# Side chains at a minibinder interface with an Enterococcus PTS EIIA protein

The target is a PTS EIIA type-2 domain-containing protein from Enterococcus.

Target sequence: MKDDWIQYQIPLLLVSKNEVYEWLAHQLYPQAINKKDGIYQALLAREAIGNIQIDEGVILPHIENELVTKTRVMILPLKNRIVKWSNEVSQVELIIAVFLAPNESLEIKRQLATFMRCLANEQVIQALKKGKKLEEI

Starting minibinder: SAVEILEKALATGEFDSSDVVNIGIDSFHDFYVDNKKYNAEGDLKSLKKLFARFERIFELAIAILDKAKAAQ

Structure prediction before any mutation:
């Protein structure tokens, strides 16, 4: 099934956590600086309260916030690993960012749960690291 | 535990659908921590239990969302 709410990026050159979170926030709000900062701070706050790793070199920051107007998953393979993401997370090569809109439909929430279940398959993770889409796996 | 929360939600029909999704996502982070630990230890028995619990969580989450969607 083709899911329009999943956005696949070609491998990106981003070198730090701050650059990644700024890039993600910019995708949601390229022009509304206060809303962009709100997303950026929500990403930092999520990481501060708990683990965001889902595999070796793979992080999945996720937020549910009124600033998220439509649910989307952004899949960001990196050209070069971020060696030091934080004091606890290193060698990051794939970011899977999940933005959940408040009051999102049950259909999209069900599809998101199914997407998350697929990530337990190591072959899926490896393909995403190479920039492939779920439909190509 | 996440399984007990989701089993109650499925049985009662009383839940916030975003909470169901968020429980699933948060359990994946915990799954990673234990998966790494048990692989380093070579603890195959704990790995089997870990995968079964993880699969159960997502089975429950999807079942809850399917039931709620059918009730619309």
């Amino acid at each position: 099934m083709k899911d329009d709410w999943i956005q696949y990026q070609i491998p990106l050159l981003l070198v730090s956590k701050n650059e990644v979170y700024e890039w993600l926030a910019h995708q949601l709000y390229p022009q509304a600086i206060n809303k962009k900062d709100g997303i950026y701070q929500a990403l930092l706050a999520r990481e501060a309260i708990g683990n965001i790793q889902i595999d070796e070199g793979v992080i999945l920051p996720h937020i549910e916030n009124e600033l998220v107007t439509k649910t989307r998953v952004m899949i960001l393979p990196l050209k070069n690993r971020i060696v030091k993401w934080s004091n606890e997370v290193s060698q990051v090569e794939l970011i899977i960012a999940v933005f959940l809109a408040p009051n999102e439909s049950l259909e999209i929430k069900r599809q998101l749960a199914t997407f998350m279940r697929c990530l337990a398959n190591e072959q899926v993770i490896q393909a995403l690291k190479k920039g492939k889409k779920l439909e190509e796996i | 535990s996440a399984v007990e929360i989701l089993e109650k939600a499925l049985a009662t029909g009383e839940f916030d659908s975003s909470d169901v999704v968020n429980i699933g996502i948060d359990s994946f982070h915990d799954f990673y921590v234990d998966n790494k630990k048990y692989n380093a230890e070579g603890d195959l028995k704990s790995l089997k239990k870990l995968f079964a619990r993880f699969e159960r969580i997502f089975e429950l989450a999807i079942a809850i969302l399917d039931k709620a969607k059918a009730a619309q």

All structures and effects described here come from a prediction model, and real binding may differ.

## Along the target's R110–R117 helix

Round 1 makes the replacements F58D+E59V in binder helix 3, and the pair is predicted to diminish binding greatly. In the starting design, F58 lies against target M116 and R117, and E59 forms a salt bridge with that arginine. The variant cannot be placed reliably on the target. Burying a carboxylate where a ring sat is probably costly, though removing the salt bridge may also contribute. The starting design remains the current lead.

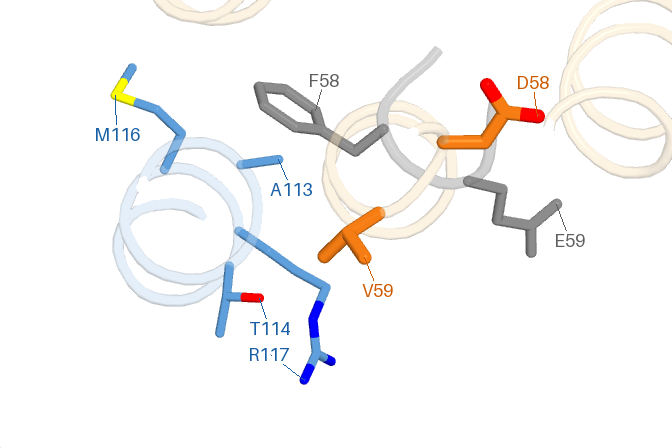
F58D+E59V beside target A113, T114, M116 and R117, with old side chains in gray, new ones in orange and target residues in blue. The close-ups each come from a single predicted structure, whose polar contacts are dashed; a bond that most other predictions lack is treated as absent in the text.

Round 2, E59D+D66N, leaves predicted binding about the same. The shorter D59 still pairs with target R117. Binder N66 rests against target R110 but lacks the aspartate's salt bridge, and binder K69 loses touch with target L106. The charge at position 66 therefore seems dispensable. Neither replacement is kept.

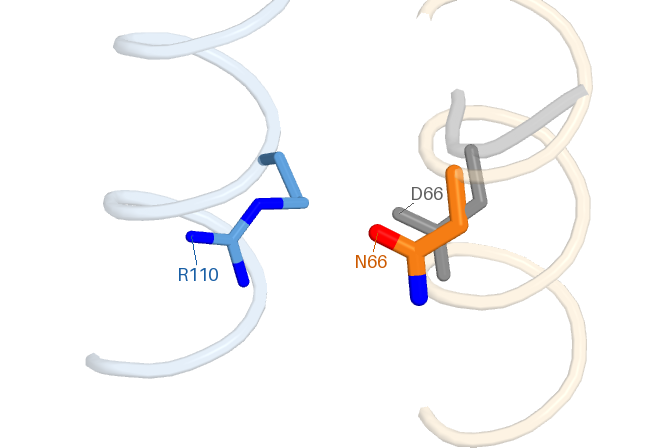
D66N next to target R110.

## Binder helix 2 and its surroundings

In round 3, N39R gives a better predicted binder and becomes the current lead. Neither asparagine nor arginine makes a consistent target contact from this helix 2 position, and binder Y32 loses its hydrogen bond to target Q53. The contacts do not explain the gain.

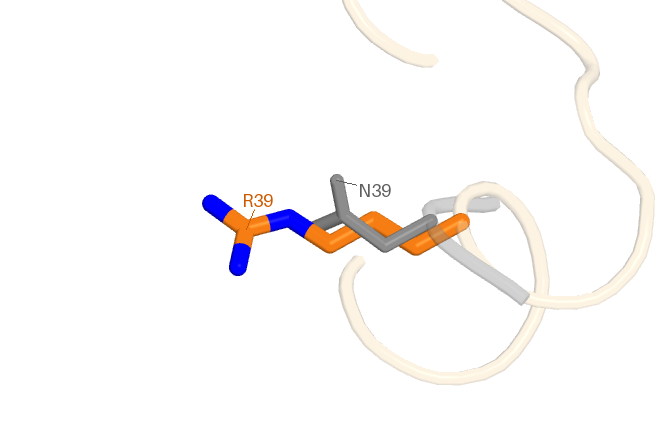
N39R, with no target residue near enough to be drawn.

Round 4 tries N22M+F58M, which comes out level with the current lead in the prediction. On helix 2, M22 trades a hydrogen bond to target E64 for packing against target H62, E64 and L100, and binder H29 also settles against that histidine. On helix 3, M58 touches target A113 and R117 instead of M116 and R117. Each methionine may be tolerated, or their effects may cancel. The pair is set aside.

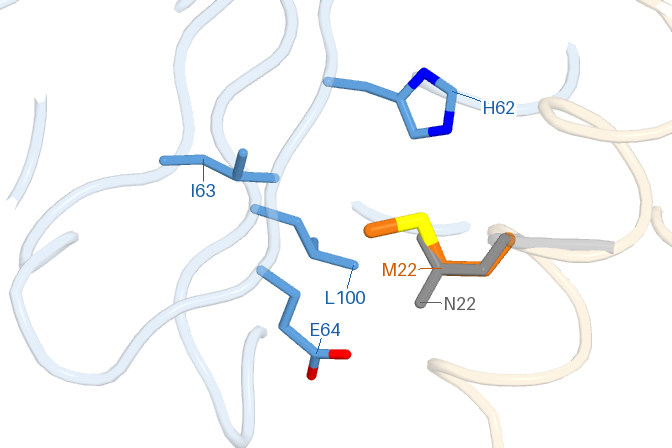
N22M among target H62, I63, E64 and L100.

Round 5, Y32F, makes little difference to predicted binding and is not adopted. Phenylalanine covers the same target loop, Q53 through E56, but has no hydroxyl to bond with E56. Binder H29 meanwhile gains a hydrogen bond to target H62. The ring appears to supply most of what position 32 contributes.

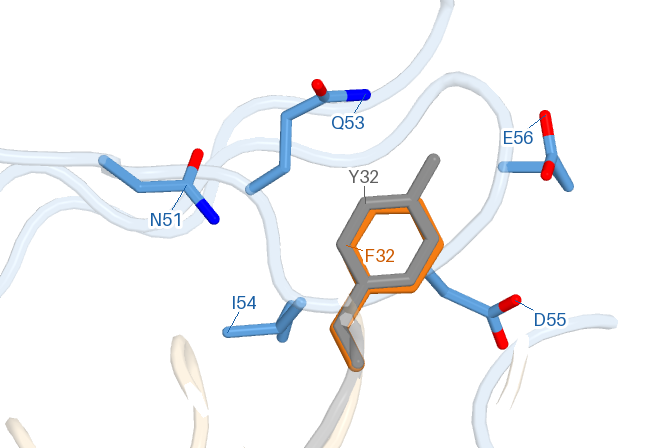
Y32F against target N51, Q53, I54, D55 and E56.

## Around target R110, N51, E64 and R117

Round 6 introduces I62A, which comes out behind in the prediction and is dropped. From helix 3, the isoleucine only grazes target R110, A113, T114 and R117. Alanine keeps just a glancing contact with R110, which binder K69 now also leans on. Even light contacts may matter when a branched side chain fills space between helices.

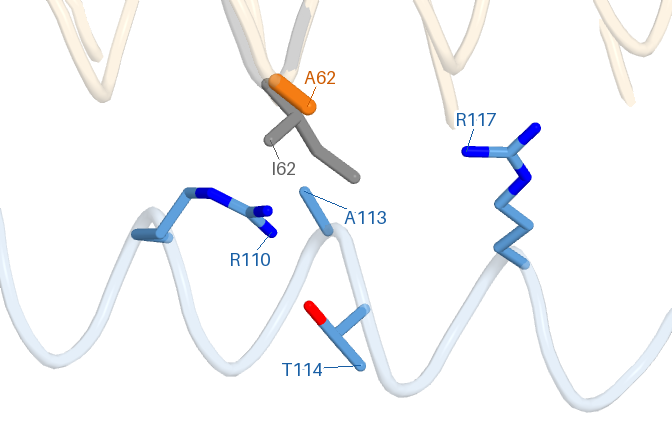
I62A facing target R110, A113, T114 and R117.

With H29G, round 7 yields a far poorer predicted binder, so the histidine stays. In the current lead, H29 hydrogen-bonds to target R46 and the backbone of Q53 while nestling against N51, I52 and L60. The glycine variant has no dependable bound arrangement. Glycine removes a ring that can both pack and hydrogen-bond, and its flexibility may also destabilize helix 2.

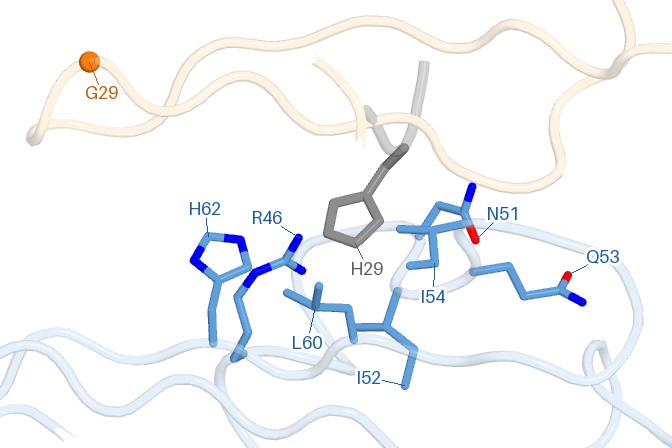
H29G laid onto the earlier design's pose, near target R46, N51, I52, Q53 and L60.

Round 8, S18K, is predicted to diminish binding sharply. The serine, early in helix 2, hydrogen-bonds to target E64 and K109, whereas lysine merely rests against E64. A long, positive side chain probably fits badly beside the target's own lysine. Added contacts from binder Y32, E55 and F58 do not compensate, and S18 is retained.

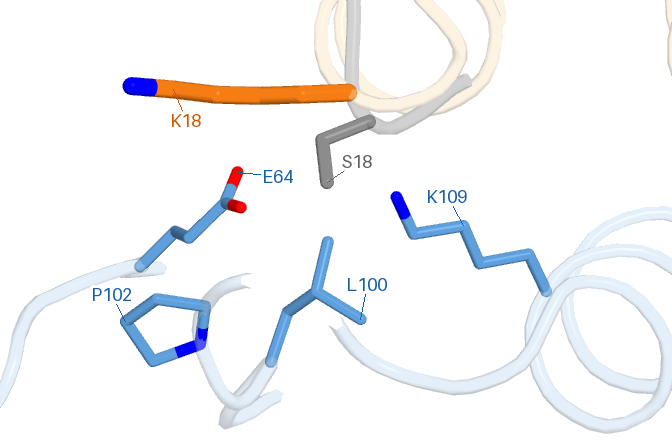
S18K near target E64, L100, P102 and K109.

In round 9, E55Q has no clear effect on predicted binding. Binder E55 forms a salt bridge with target R117, while glutamine holds no lasting contact. This bridge seems to add little, as is common for ion pairs that compete with water. The current lead is unchanged.

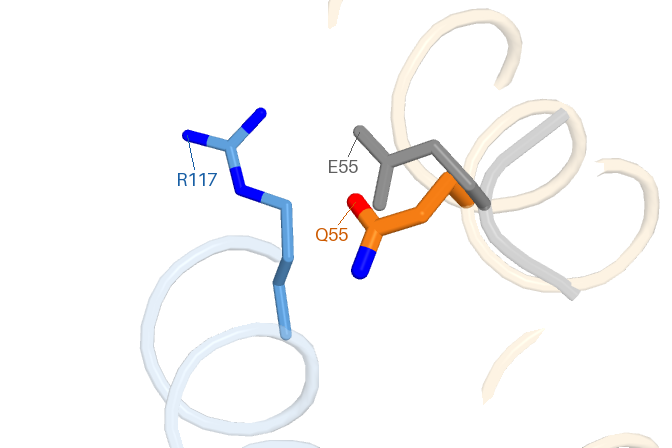
E55Q beside target R117.

## The target's L60–M116 patch and the interface rim

Round 10 combines I25Y+N35R and is predicted to boost binding. Binder I25 touches target H62 and M116, and the larger tyrosine reaches L60 and V98 as well. Where N35 had no regular partner, R35 forms salt bridges with target D55 and E122. Binder R39 now also pairs with target E122, and binder Y32 regains its hydrogen bond to target Q53. Fuller nonpolar packing and complementary charge are both plausible causes, and this round cannot separate them. Both replacements join N39R in the current lead.

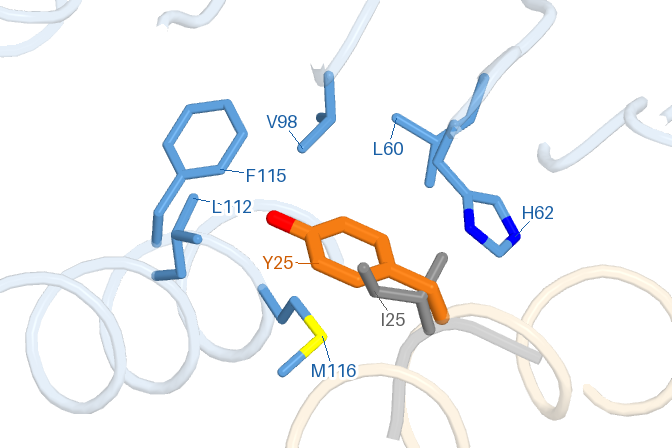
I25Y among target L60, H62, V98, L112, F115 and M116.

Round 11, Q72M, gives a comparable predicted binder and is not kept. The binder's last residue lies against target L106 in either form. A more hydrophobic side chain may offer little at a chain end, which is often mobile.

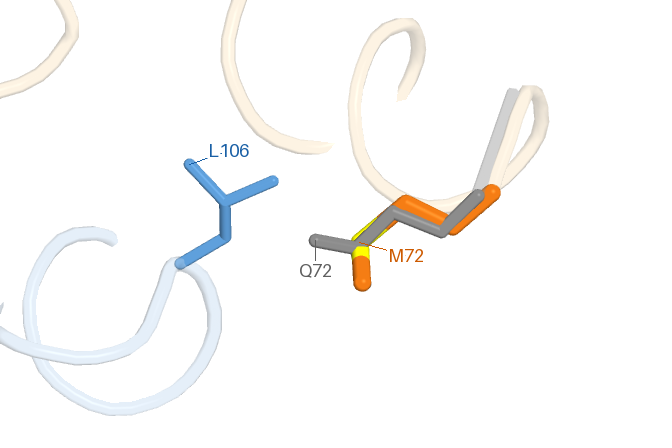
Q72M next to target L106.

In round 12, Y25K+R39E comes out far behind in the prediction and is discarded. Binder Y25 covers target L60, H62, V98 and M116, and binder R39 pairs with target E122, but with both replaced the model finds no convincing placement. Lysine would bring charge into a largely nonpolar patch, and glutamate would face another acid. Either could account for the loss.

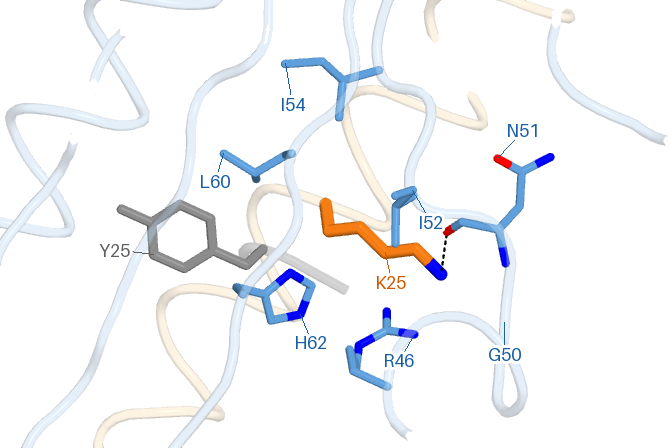
Y25K with target R46, N51, I52, I54, L60 and H62.

Round 13 tests F54K+D66S, and predicted binding holds roughly steady. Binder K54 gives up the phenylalanine's contact with target A120, and S66 only brushes target R110, without a salt bridge. Elsewhere, binder Y25 gains target F115 and binder F58 gains target A120, while binder I62 and K69 lose some packing. As in round 2, the acid at position 66 looks optional, and F58 may be covering for the missing ring. Neither replacement is carried forward.

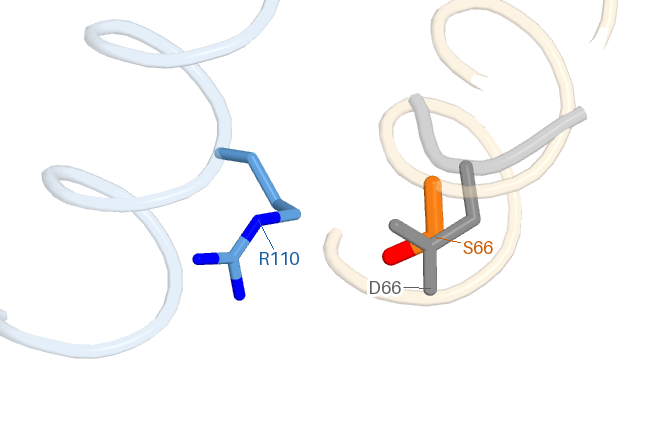
D66S beside target R110.

Round 14, K36I, ends about even with the current lead in the prediction. The lysine's salt bridge to target E56 gives way to a faint touch, and binder I62 slips off target R110. This ion pair also appears expendable, although K36 stays in the design.

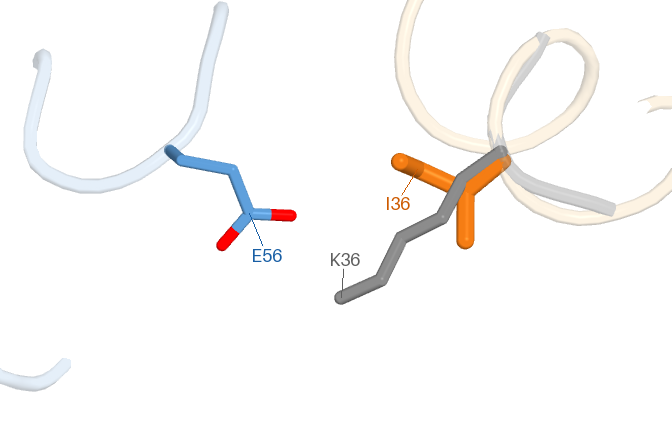
K36I next to target E56.

## Around target M116

Round 15 makes the replacement Y25W, with no appreciable change in predicted binding. Tryptophan keeps the tyrosine's partners and adds target F115 and L119. However, binder V21 shifts from target L112 to M116, and binder F28 loses target A120. The patch apparently accommodates a larger ring, but adjustments nearby may offset the extra coverage. Y25 is retained.

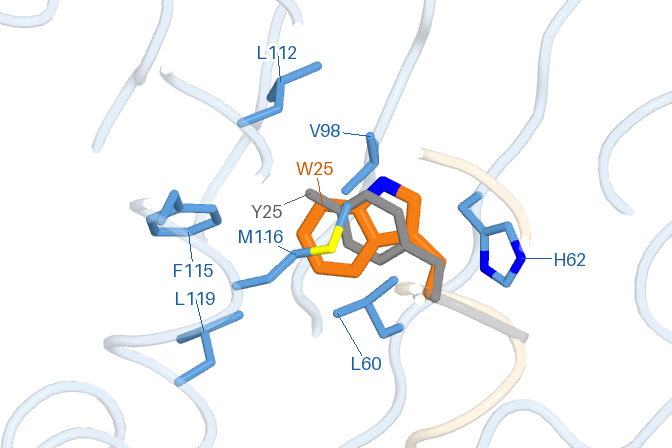
Y25W among target L60, H62, V98, F115, M116 and L119.

Round 16, D26T+F58L, produces a poorer predicted binder and is not adopted. Binder D26 makes a salt bridge with target R46 and a hydrogen bond to target H62, and threonine sustains neither. L58 still meets target M116 and R117, while binder R35 gains a hydrogen bond to the backbone of target I54. The lost polar contacts are a plausible cause, but leucine's smaller surface could also be responsible.

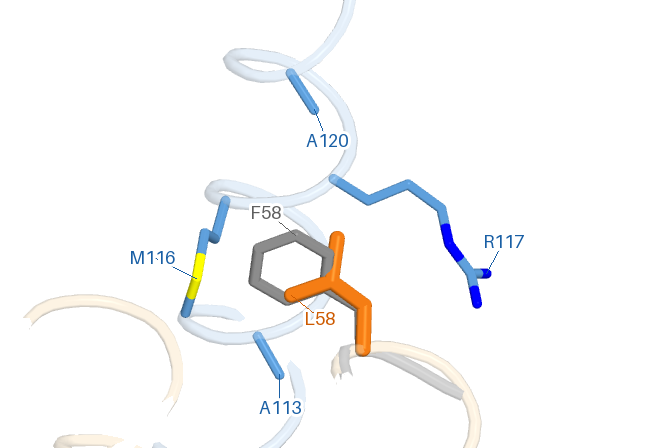
F58L facing target A113, M116, R117 and A120.

In round 17, F28L comes out ahead in the prediction and becomes the current lead. From helix 2, leucine keeps the contacts with target I54, M116 and L119 and gives up A120. Binder H29 gains a hydrogen bond to target N51, and binder F54 and F58 reach target R117 and A113, respectively. Against that, binder V21 leaves target L112, binder N22 loses its hydrogen bond to target E64, and binder D26 loses its salt bridge to target R46. The smaller side chain may let the helices seat more comfortably, though such mixed changes do not settle the cause.

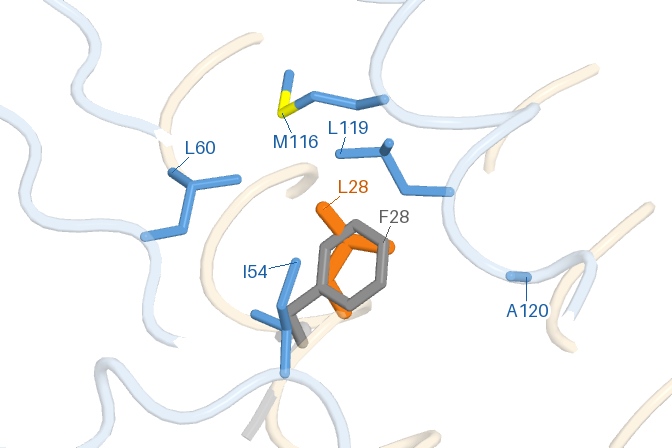
F28L among target I54, L60, M116, L119 and A120.

## The interface as a whole

The best design of the series carries I25Y+F28L+N35R+N39R. It is a far better predicted binder than the starting design, and its interface is modelled with confidence.

Final minibinder: SAVEILEKALATGEFDSSDVVNIGYDSLHDFYVDRKKYRAEGDLKSLKKLFARFERIFELAIAILDKAKAAQ

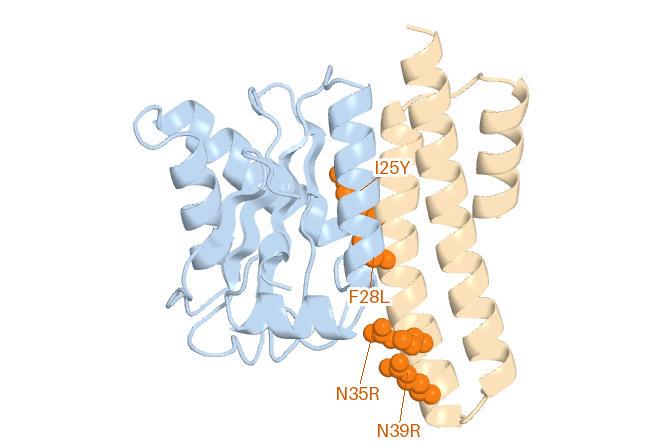
The final complex, with the target in pale blue, the binder in pale orange and side chains that differ from the start as orange spheres.

The predictions favor a nonpolar center around target M116. Binder position 25 suits an aromatic ring, with tyrosine and tryptophan performing alike, while position 28 does better with leucine than with phenylalanine. On helix 3, isoleucine is preferred to alanine at 62. Phenylalanine is a reasonable choice at 58, although that position is only ever changed alongside another.

Around this center, the predictions favor precisely placed polar groups: binder S18 between target E64 and K109, and binder H29 against the target's N51–Q53 loop. Either tyrosine or phenylalanine serves at binder position 32. Arginines at 35 and 39 complement the acidic patch of target D55 and E122, though only N39R shows a benefit on its own. The salt bridges from binder positions 36, 55 and 66 each appear optional, and positions 54 and 72 tolerate the replacements tried.

The clearest things to avoid, on these predictions, are lysine at 18, glycine at 29 and, less severely, alanine at 62. Paired replacements also argue against charge at the nonpolar positions 25 and 58, an acid at 39, and D26T together with F58L, with less certainty about which member of each pair does the harm.